# Reading substitutions in a minibinder against inosose isomerase

The target is an inosose isomerase from the PVC group of bacteria, and the sequence used may be just one domain of it. Its binding site combines helices and loops, with aromatic side chains lying among charged and polar ones.

Target sequence: MANGIDRRQVFLTAGALALSPLVKANAAETPPTKKRESSGEPFRYCLNTSTIRGQKLSLPEQIDLAAKAGYDGIEPWLGDIQTYADQGGSLADLKQEIADQGLTIESAIGFARWIVDDNAKRRQGLRDAERDMQLVKGIGGSRIAAPPVGATGPMELDLIAERYRALLEVGERAGVAPQLELWGHSPAIHNLSQLAYIAIAAGKPKTYVLPDVYHMYKGGSDFDGLRMIAGPRIAVFHMNDYPAVPPRDTISDQHRIYPGDGVAPLGQIIRDLHETGFRGAFSLELFNPIYWKQDPLQVAQTGLQKMRTAVEAALAS

Starting binder, 63 residues: MTFSESTINRAEDLARQYEFFGISFGIKNVEEFLEFVKEWYLDDDEDDDKFLELVKELIEEYA

In silico complex, binder last:
Amino acid sequence: MANGIDRRQVFLTAGALALSPLVKANAAETPPTKKRESSGEPFRYCLNTSTIRGQKLSLPEQIDLAAKAGYDGIEPWLGDIQTYADQGGSLADLKQEIADQGLTIESAIGFARWIVDDNAKRRQGLRDAERDMQLVKGIGGSRIAAPPVGATGPMELDLIAERYRALLEVGERAGVAPQLELWGHSPAIHNLSQLAYIAIAAGKPKTYVLPDVYHMYKGGSDFDGLRMIAGPRIAVFHMNDYPAVPPRDTISDQHRIYPGDGVAPLGQIIRDLHETGFRGAFSLELFNPIYWKQDPLQVAQTGLQKMRTAVEAALAS
Amino acid sequence: MTFSESTINRAEDLARQYEFFGISFGIKNVEEFLEFVKEWYLDDDEDDDKFLELVKELIEEYA
């Protein structure tokens, strides 16, 4: 185990933890060495809990499920974290439990309105973001999604960058990075060109972007555009797939399906991300009511298998 | 009507999500969103019309 594995490549084995096992008096038998022997697996796999939304699991149950299914990480939604805390849950205890289960908090989903035109609503949005970031940090996370919530029309990209910079400054104080996210339906940030412009124009040295297969398709992005984004500036990539029907103009998030079951060019996407240096987490984010009616462990296990198969196929070519 | 802080937080979280589900998920109006919340966020025995009205009121405040 160092399973850790190795896991994998260079990224986290900078320390003396590169590779090996141990012994104790009454545990003289060597326990199994670290699990994950990396055979070129450069990514972590993460469960976004929207994928199992309809099964109505508590946050601790979602964590247990992700660990049992074999994920490396979890991407919870802020409402579930808030509910856990409101019910008397200790964030510190949950953080320890997550670590004990071998999971990381790769990111979290929130809906703070950092981008809106109304000054008072935008100031409240930044306060909401800070509260959300404190919750994420409390369970051991360091990243949150920053989608264009409340943007009802097209916006000047430099204005968006100004508002995103304010959000980044909140993140610097809170120790949690807001990752700029596109929404394919957004009039303000619906494609990779806008995403890249805003991230660069914000001018902060530790700016991350959060692409999503479905949103890139829905918003009309050219998937080749991923080659223009340095892979280390992507910590989490939302992985999913979409069917050929309904067509792009009527498709919605409920039509997201397991990677490999649809028509997205996942081979190209995964190879391009690997070539640019992305070594972060693929997070499975689905909103499919058919899956929401199934056993949640089975959904989580199937999704992990589908992601691994897609990555293996892409990298074998 | 008096709701616990936890209930208010839960309703606020759902109300903030309305824009996403209304535009991206094909939910056409607030009434369809409340049906969606009842089906996928509330337990079958958690039928609370007062809670759903709170969500509706909060959506209107955020509009």
């Amino acid at each position: 185990m160092a399973n850790g594995i190795d896991r994998r490549q260079v990224f986290l084995t900078a320390g003396a933890l590169a590779l090996s096992p141990l012994v104790k008096a009454n545990a003289a038998e060597t326990p199994p060495t670290k699990k994950r022997e990396s055979s070129g697996e450069p990514f972590r796999y993460c469960l976004n809990t929207s994928t199992i939304r309809g099964q109505k699991l508590s946050l601790p149950e979602q964590i247990d499920l992700a660990a049992k299914a074999g994920y490396d990480g979890i991407e919870p939604w802020l409402g579930d974290i808030q509910t856990y805390a409101d019910q008397g849950g200790s964030l510190a205890d949950l953080k320890q439990e997550i670590a004990d289960q071998g999971l990381t908090i790769e990111s979290a989903i929130g809906f703070a309105r950092w981008i809106v035109d109304d000054n008072a609503k935008r100031r409240q949005g930044l306060r909401d973001a800070e509260r959300d970031m404190q919750l994420v940090k409390g369970i051991g996370g360091s990243r949150i999604a920053a989608p264009p919530v409340g943007a009802t029309g097209p916006m000047e990209l430099d204005l968006i960058a100004e508002r995103y910079r304010a959000l980044l400054e909140v993140g610097e104080r809170a120790g949690v990075a807001p990752q700029l996210e596109l929404w394919g339906h957004s009039p303000a940030i619906h494609n990779l060109s806008q995403l890249a412009y805003i991230a660069i124009a914000a001018g902060k040295p530790k700016t991350y972007v959060l692409p999503d297969v479905y949103h890139m398709y829905k918003g009309g992005s050219d998937f080749d555009g991923l080659r223009m984004i340095a892979g280390p500036r992507i910590a989490v990539f939302h992985m999913n797939d979409y069917p050929a029907v309904p067509p792009r103009d009527t498709i919605s998030d409920q039509h997201r399906i397991y990677p490999g079951d649809g028509v997205a060019p996942l081979g190209q996407i995964i190879r391009d991300l690997h070539e640019t240096g992305f070594r972060g987490a693929f997070s499975l984010e689905l909103f499919n009511p058919i899956y929401w009616k199934q056993d949640p462990l089975q959904v989580a296990q199937t999704g992990l298998q589908k992601m691994r198969t897609a990555v293996e196929a892409a990298l074998a070519s | 009507m008096t709701f616990s802080e936890s209930t208010i937080n839960r309703a606020e979280d759902l109300a903030r999500q309305y824009e996403f589900f209304g535009i991206s998920f094909g939910i056409k109006n607030v009434e369809e969103f409340l049906e969606f919340v009842k089906e996928w966020y509330l337990d079958d025995d958690e039928d609370d019309d007062k809670f759903l009205e709170l969500v509706k009121e909060l959506i209107e405040e955020y509009a």

The binder's first helix supplies most of the contacts, with further ones from the second helix, the following loop and the C-terminus. All structures and binding outcomes here come from computation, not from measurement. Each variant is built on the running best and compared with it.

## 1. Y41I

Binding-wise, the Y41I variant is predicted to be improved. Tyr41, in the binder's second helix, lies against target Arg53 and hydrogen-bonds to it. Isoleucine keeps only the nonpolar contact, so that hydrogen bond appears dispensable. A couple of first-helix contacts also disappear, leaving no obvious explanation for the gain. Y41I becomes the running best.

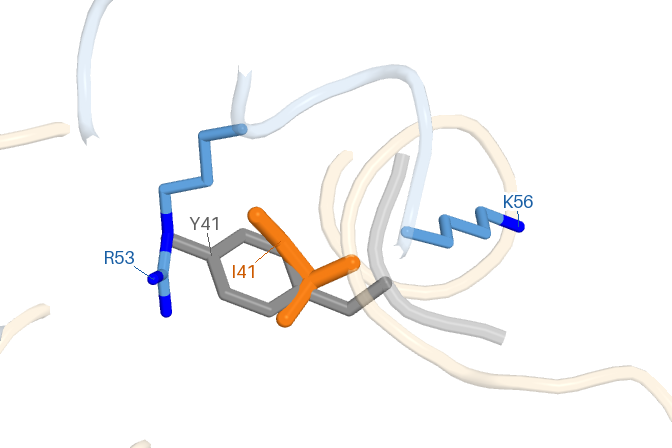
Y41I beside target Arg53 and Lys56, with the old side chain in gray, the new one in orange and target residues in blue. Dashes in these pictures mark polar contacts in a single prediction; the text follows the consensus of the predictions, so the two can differ.

## 2. R16Q/F25H/K38M

The complex with the binder bearing R16Q/F25H/K38M is predicted to be about as tight as with the running best. Gln16 trades a salt bridge with target Asp128 for a hydrogen bond and loses contact with Phe111, but removes a positive charge near Arg131. His25 keeps the phenylalanine's target neighbors, Gln254, Phe287, Pro289 and Trp292, and adds a hydrogen bond to the Phe287 backbone. Met38 retains a backbone bond to target Lys56. Gains and losses may cancel, and none of the three is kept.

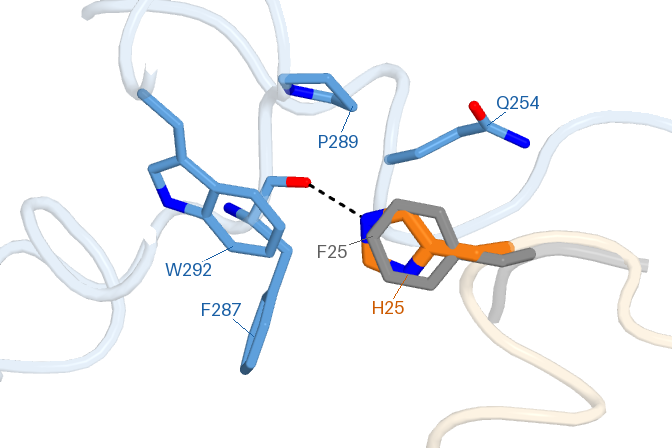
F25H among target Gln254, Phe287, Pro289 and Trp292.

## 3. E19L

Carrying E19L, the binder is predicted to bind far more weakly than the running best. Glu19, in the first helix, hydrogen-bonds to the backbone of Gly150 in a target loop. Leucine touches target Arg113 and Val149 but cannot make that bond, and binder Phe25 and Ile41 lose contacts too. The glutamate probably anchors the helix in a way that nonpolar contact cannot replace, so it stays.

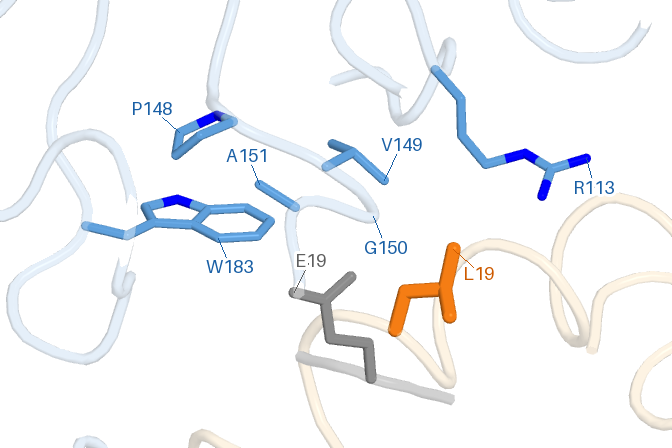
E19L near target Arg113, Val149 and Gly150.

## 4. S24A

In the model, S24A leaves binding essentially unchanged. Ser24, near the end of the first helix, hydrogen-bonds to target Asp253. Alanine gives that up, but still rests against Asp253, keeps the backbone bond to Ser252 and adds one to Gln254. The hydroxyl seems optional. The running best keeps serine.

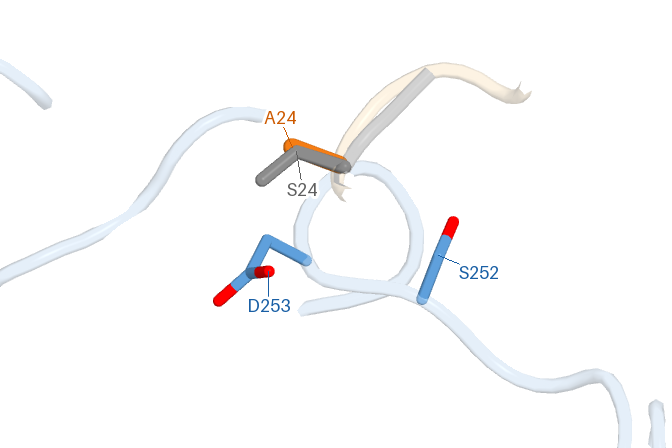
S24A next to target Ser252 and Asp253.

## 5. N9L

With N9L, the modelled complex is about as tight as with the running best. Asn9 touches target Gln82 and hydrogen-bonds to Asp86, whereas leucine contacts Arg131. The binder's neighboring Arg10 takes over, reaching Gln82 and Thr83 and forming a salt bridge with Asp86, which may offset the loss. N9L is not carried forward.

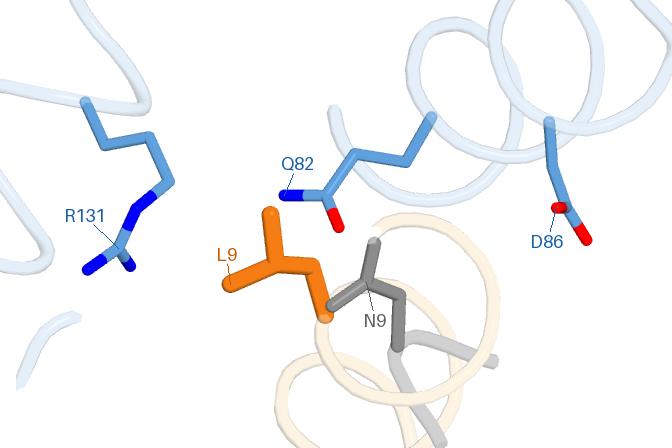
N9L with target Gln82, Asp86 and Arg131.

## 6. E61K

Carrying E61K, the binder is expected to bind much like the running best. Position 61, in the third helix, only grazes target Lys121 with either side chain, probably too little for the charge reversal to matter. Glu61 stays.

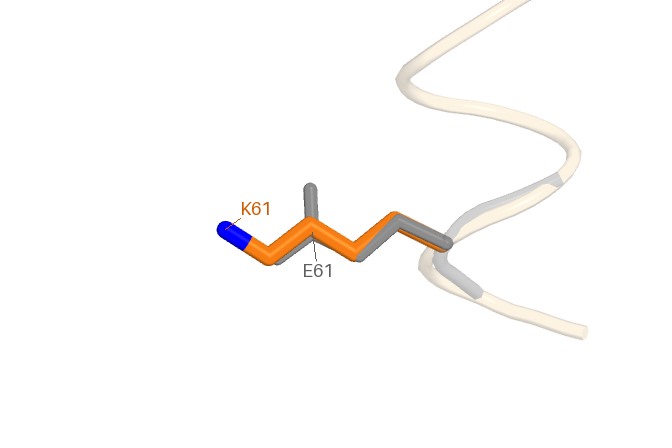
E61K, with no target residue near enough to draw.

## 7. F25V/L42Y/A63V

Predicted binding is severely impaired in the F25V/L42Y/A63V variant. Val25 reaches only target Gln254, abandoning Phe287, Pro289 and Trp292. Tyr42 preserves the backbone bond to target Lys56, while Val63 loses the one to Lys121. Losing the ring at 25 is a plausible cause, especially as histidine held those contacts in variant 2, but no substitution is isolated here. All three are dropped.

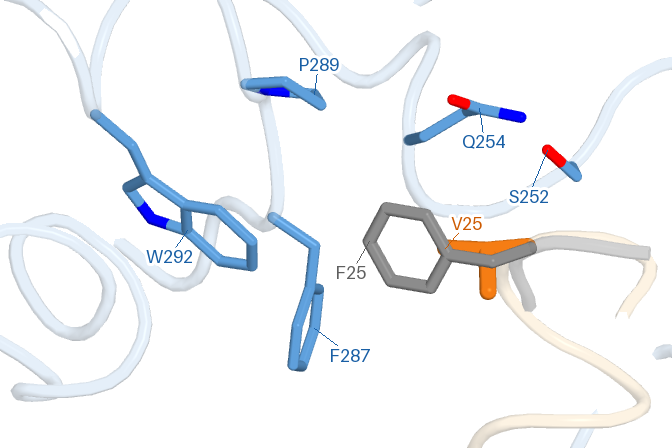
F25V with target Gln254, Phe287, Pro289 and Trp292.

## 8. D13Y/S24E/F36Y

The complex bearing D13Y/S24E/F36Y is predicted to be looser than with the running best. Asp13 only brushes target Gly79, whereas tyrosine covers Leu78, Gly79 and Gln82 and hydrogen-bonds to Asp132. Tyr36 stays against target Trp292 and adds a hydrogen bond to Arg53. Glu24 reaches target His185 and Tyr214, but brings a longer, negative side chain close to Asp253, and binder Phe25 loses touch with Pro289. Crowding or repulsion at 24 could outweigh the new contacts, though the three effects cannot be separated. None is kept.

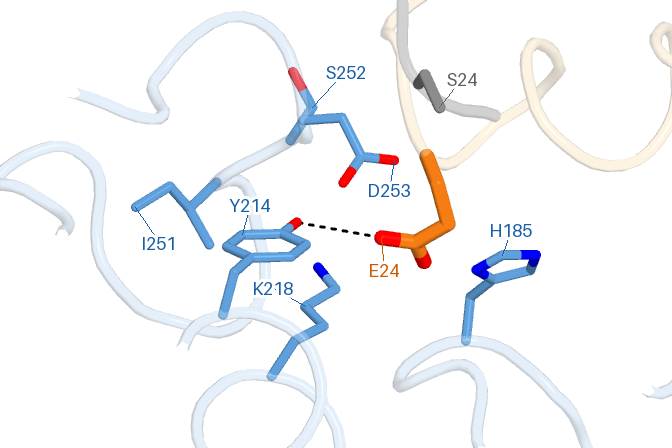
S24E near target His185, Tyr214, Ser252 and Asp253.

## 9. I23T

Carrying I23T, the binder is predicted to be weaker than the running best. Both side chains sit against target His185, so the contacts alone do not explain it. Threonine's hydroxyl may be poorly satisfied here, and threonine is also a weaker helix former. Ile23 stays.

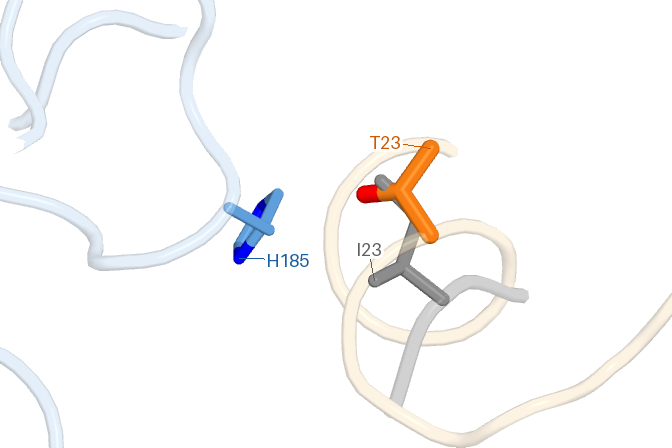
I23T beside target His185.

## 10. S24R

Binding-wise, the S24R variant is predicted to be greatly impaired. Arginine forms a salt bridge with target Asp253 and a hydrogen bond to His215, but it also approaches the positive Arg256, and binder Phe20 loses contact with Asp253. With alanine tolerated and glutamate part of a losing set, this spot probably disfavors long, charged side chains of either sign. S24R is discarded.

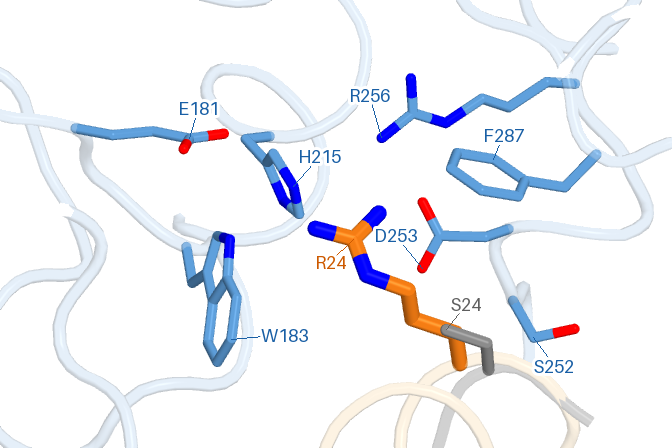
S24R among target His215, Ser252, Asp253 and Arg256.

## 11. D13H/I23A/S24A

The complex bearing D13H/I23A/S24A is predicted to be tighter than with the running best. His13 lies along target Leu78, Gly79 and Gln82, a surface that aspartate hardly reached. Ala23 still meets His185, and Ala24 makes the same contacts as in variant 4. The binder also settles differently: its Arg16 gains close contact with target Asp128 and its Glu19 with Val149, while Ile41 leaves Arg53.

S24A alone was neutral, which points toward the other substitutions or the combination. Better coverage at 13 may contribute, as may alanine's nonpolar, helix-favoring character at 23. All three enter the running best.

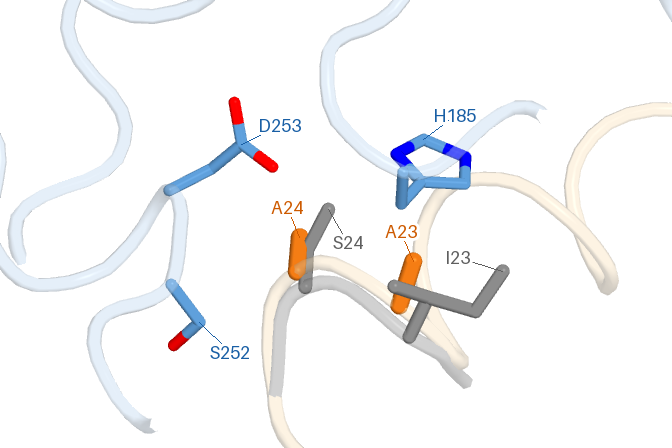
S24A and I23A beside target His185, Ser252 and Asp253.

## 12. Q17E

Carrying Q17E, the binder is predicted to be no different in strength from the running best. Glutamate keeps glutamine's contacts with target Trp77 and Phe111 and adds a salt bridge to Arg53, which binder Phe21 now touches too. The cost of shielding a charge from water may cancel the benefit. Gln17 stays.

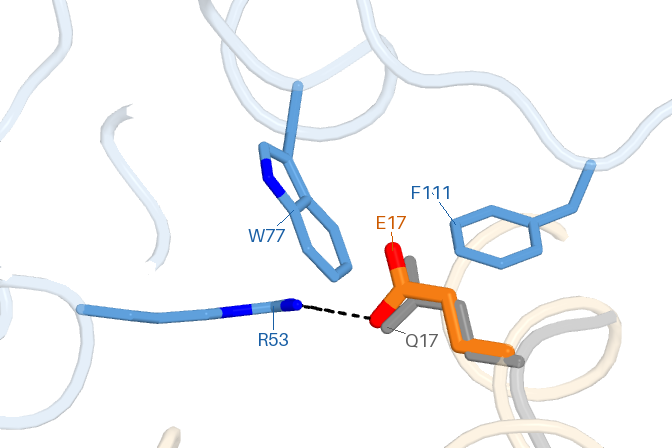
Q17E with target Arg53, Trp77 and Phe111.

## 13. E46P

Computed binding is about unchanged in the E46P variant. Neither residue at this loop position has a consistent target partner, which probably explains the tolerance, even though the binder repositions and its Tyr62 loses a backbone bond to target Arg113. E46P is not kept.

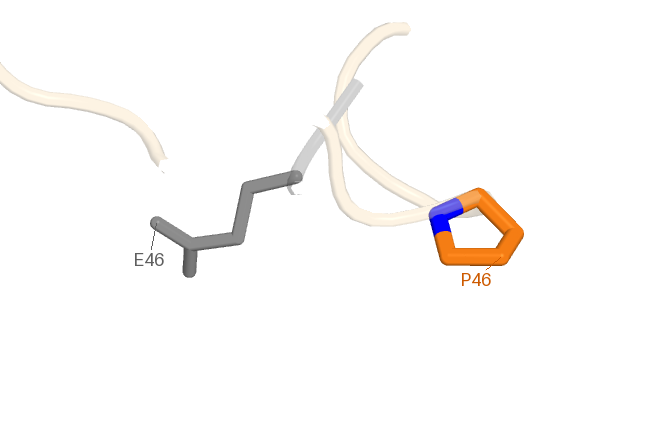
E46P, with the old binder superimposed on the new pose and no target residue near enough to draw.

## 14. G26K

With G26K, the complex is expected to be about as tight as with the running best. Gly26, in the loop after the first helix, has no lasting target contact. Lysine hydrogen-bonds to the backbone of target Thr250 as the binder's placement changes, but a bond from such a flexible side chain may be worth little. Gly26 stays.

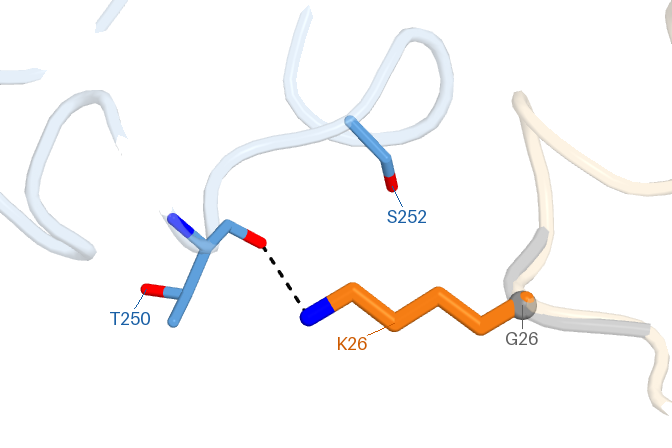
G26K near target Thr250 and Ser252.

## The resulting design

The best design overall is variant 11, carrying D13H/I23A/S24A/Y41I. It is predicted to bind better than the starting binder, with a confidently modelled interface.

Final sequence: MTFSESTINRAEHLARQYEFFGAAFGIKNVEEFLEFVKEWILDDDEDDDKFLELVKELIEEYA

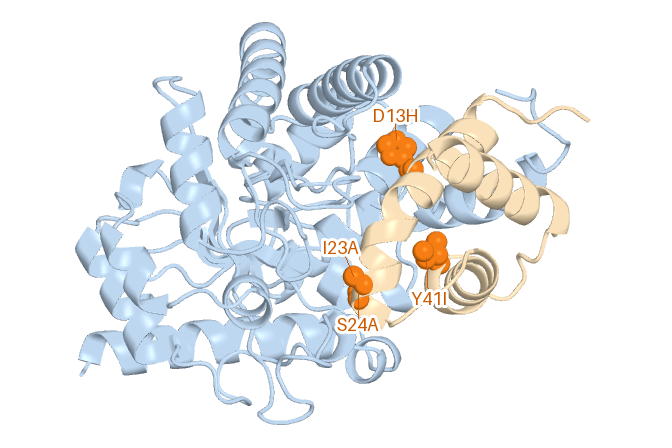
The whole final complex, with the target in pale blue, the binder in pale orange and side chains that differ from the start as orange spheres.

## What this target wants

The predictions favor an aromatic core. Binder Phe20 and Phe21 cover target Trp77, Phe111, Trp183 and Phe287, while binder Phe25, Phe36 and Trp40 gather around target Trp292. Of these, only 25 and 36 were varied, and only in combinations, so the case rests mostly on contacts. A ring at 25 looks preferable to valine.

Around that core, the models favor glutamate at binder position 19 for the target's Gly150 backbone, a small side chain at 24, a nonpolar one at 23 and isoleucine over tyrosine at 41. Histidine at 13 belongs to the best combination, though its own share is unknown. Positions 9, 17, 26, 46 and 61 tolerate the substitutions tried.

The predictions argue against leucine at 19, threonine at 23 and long, charged residues at 24. They also give little reward for extra hydrogen bonds or salt bridges as such, since several variants gain them without any improvement in predicted binding.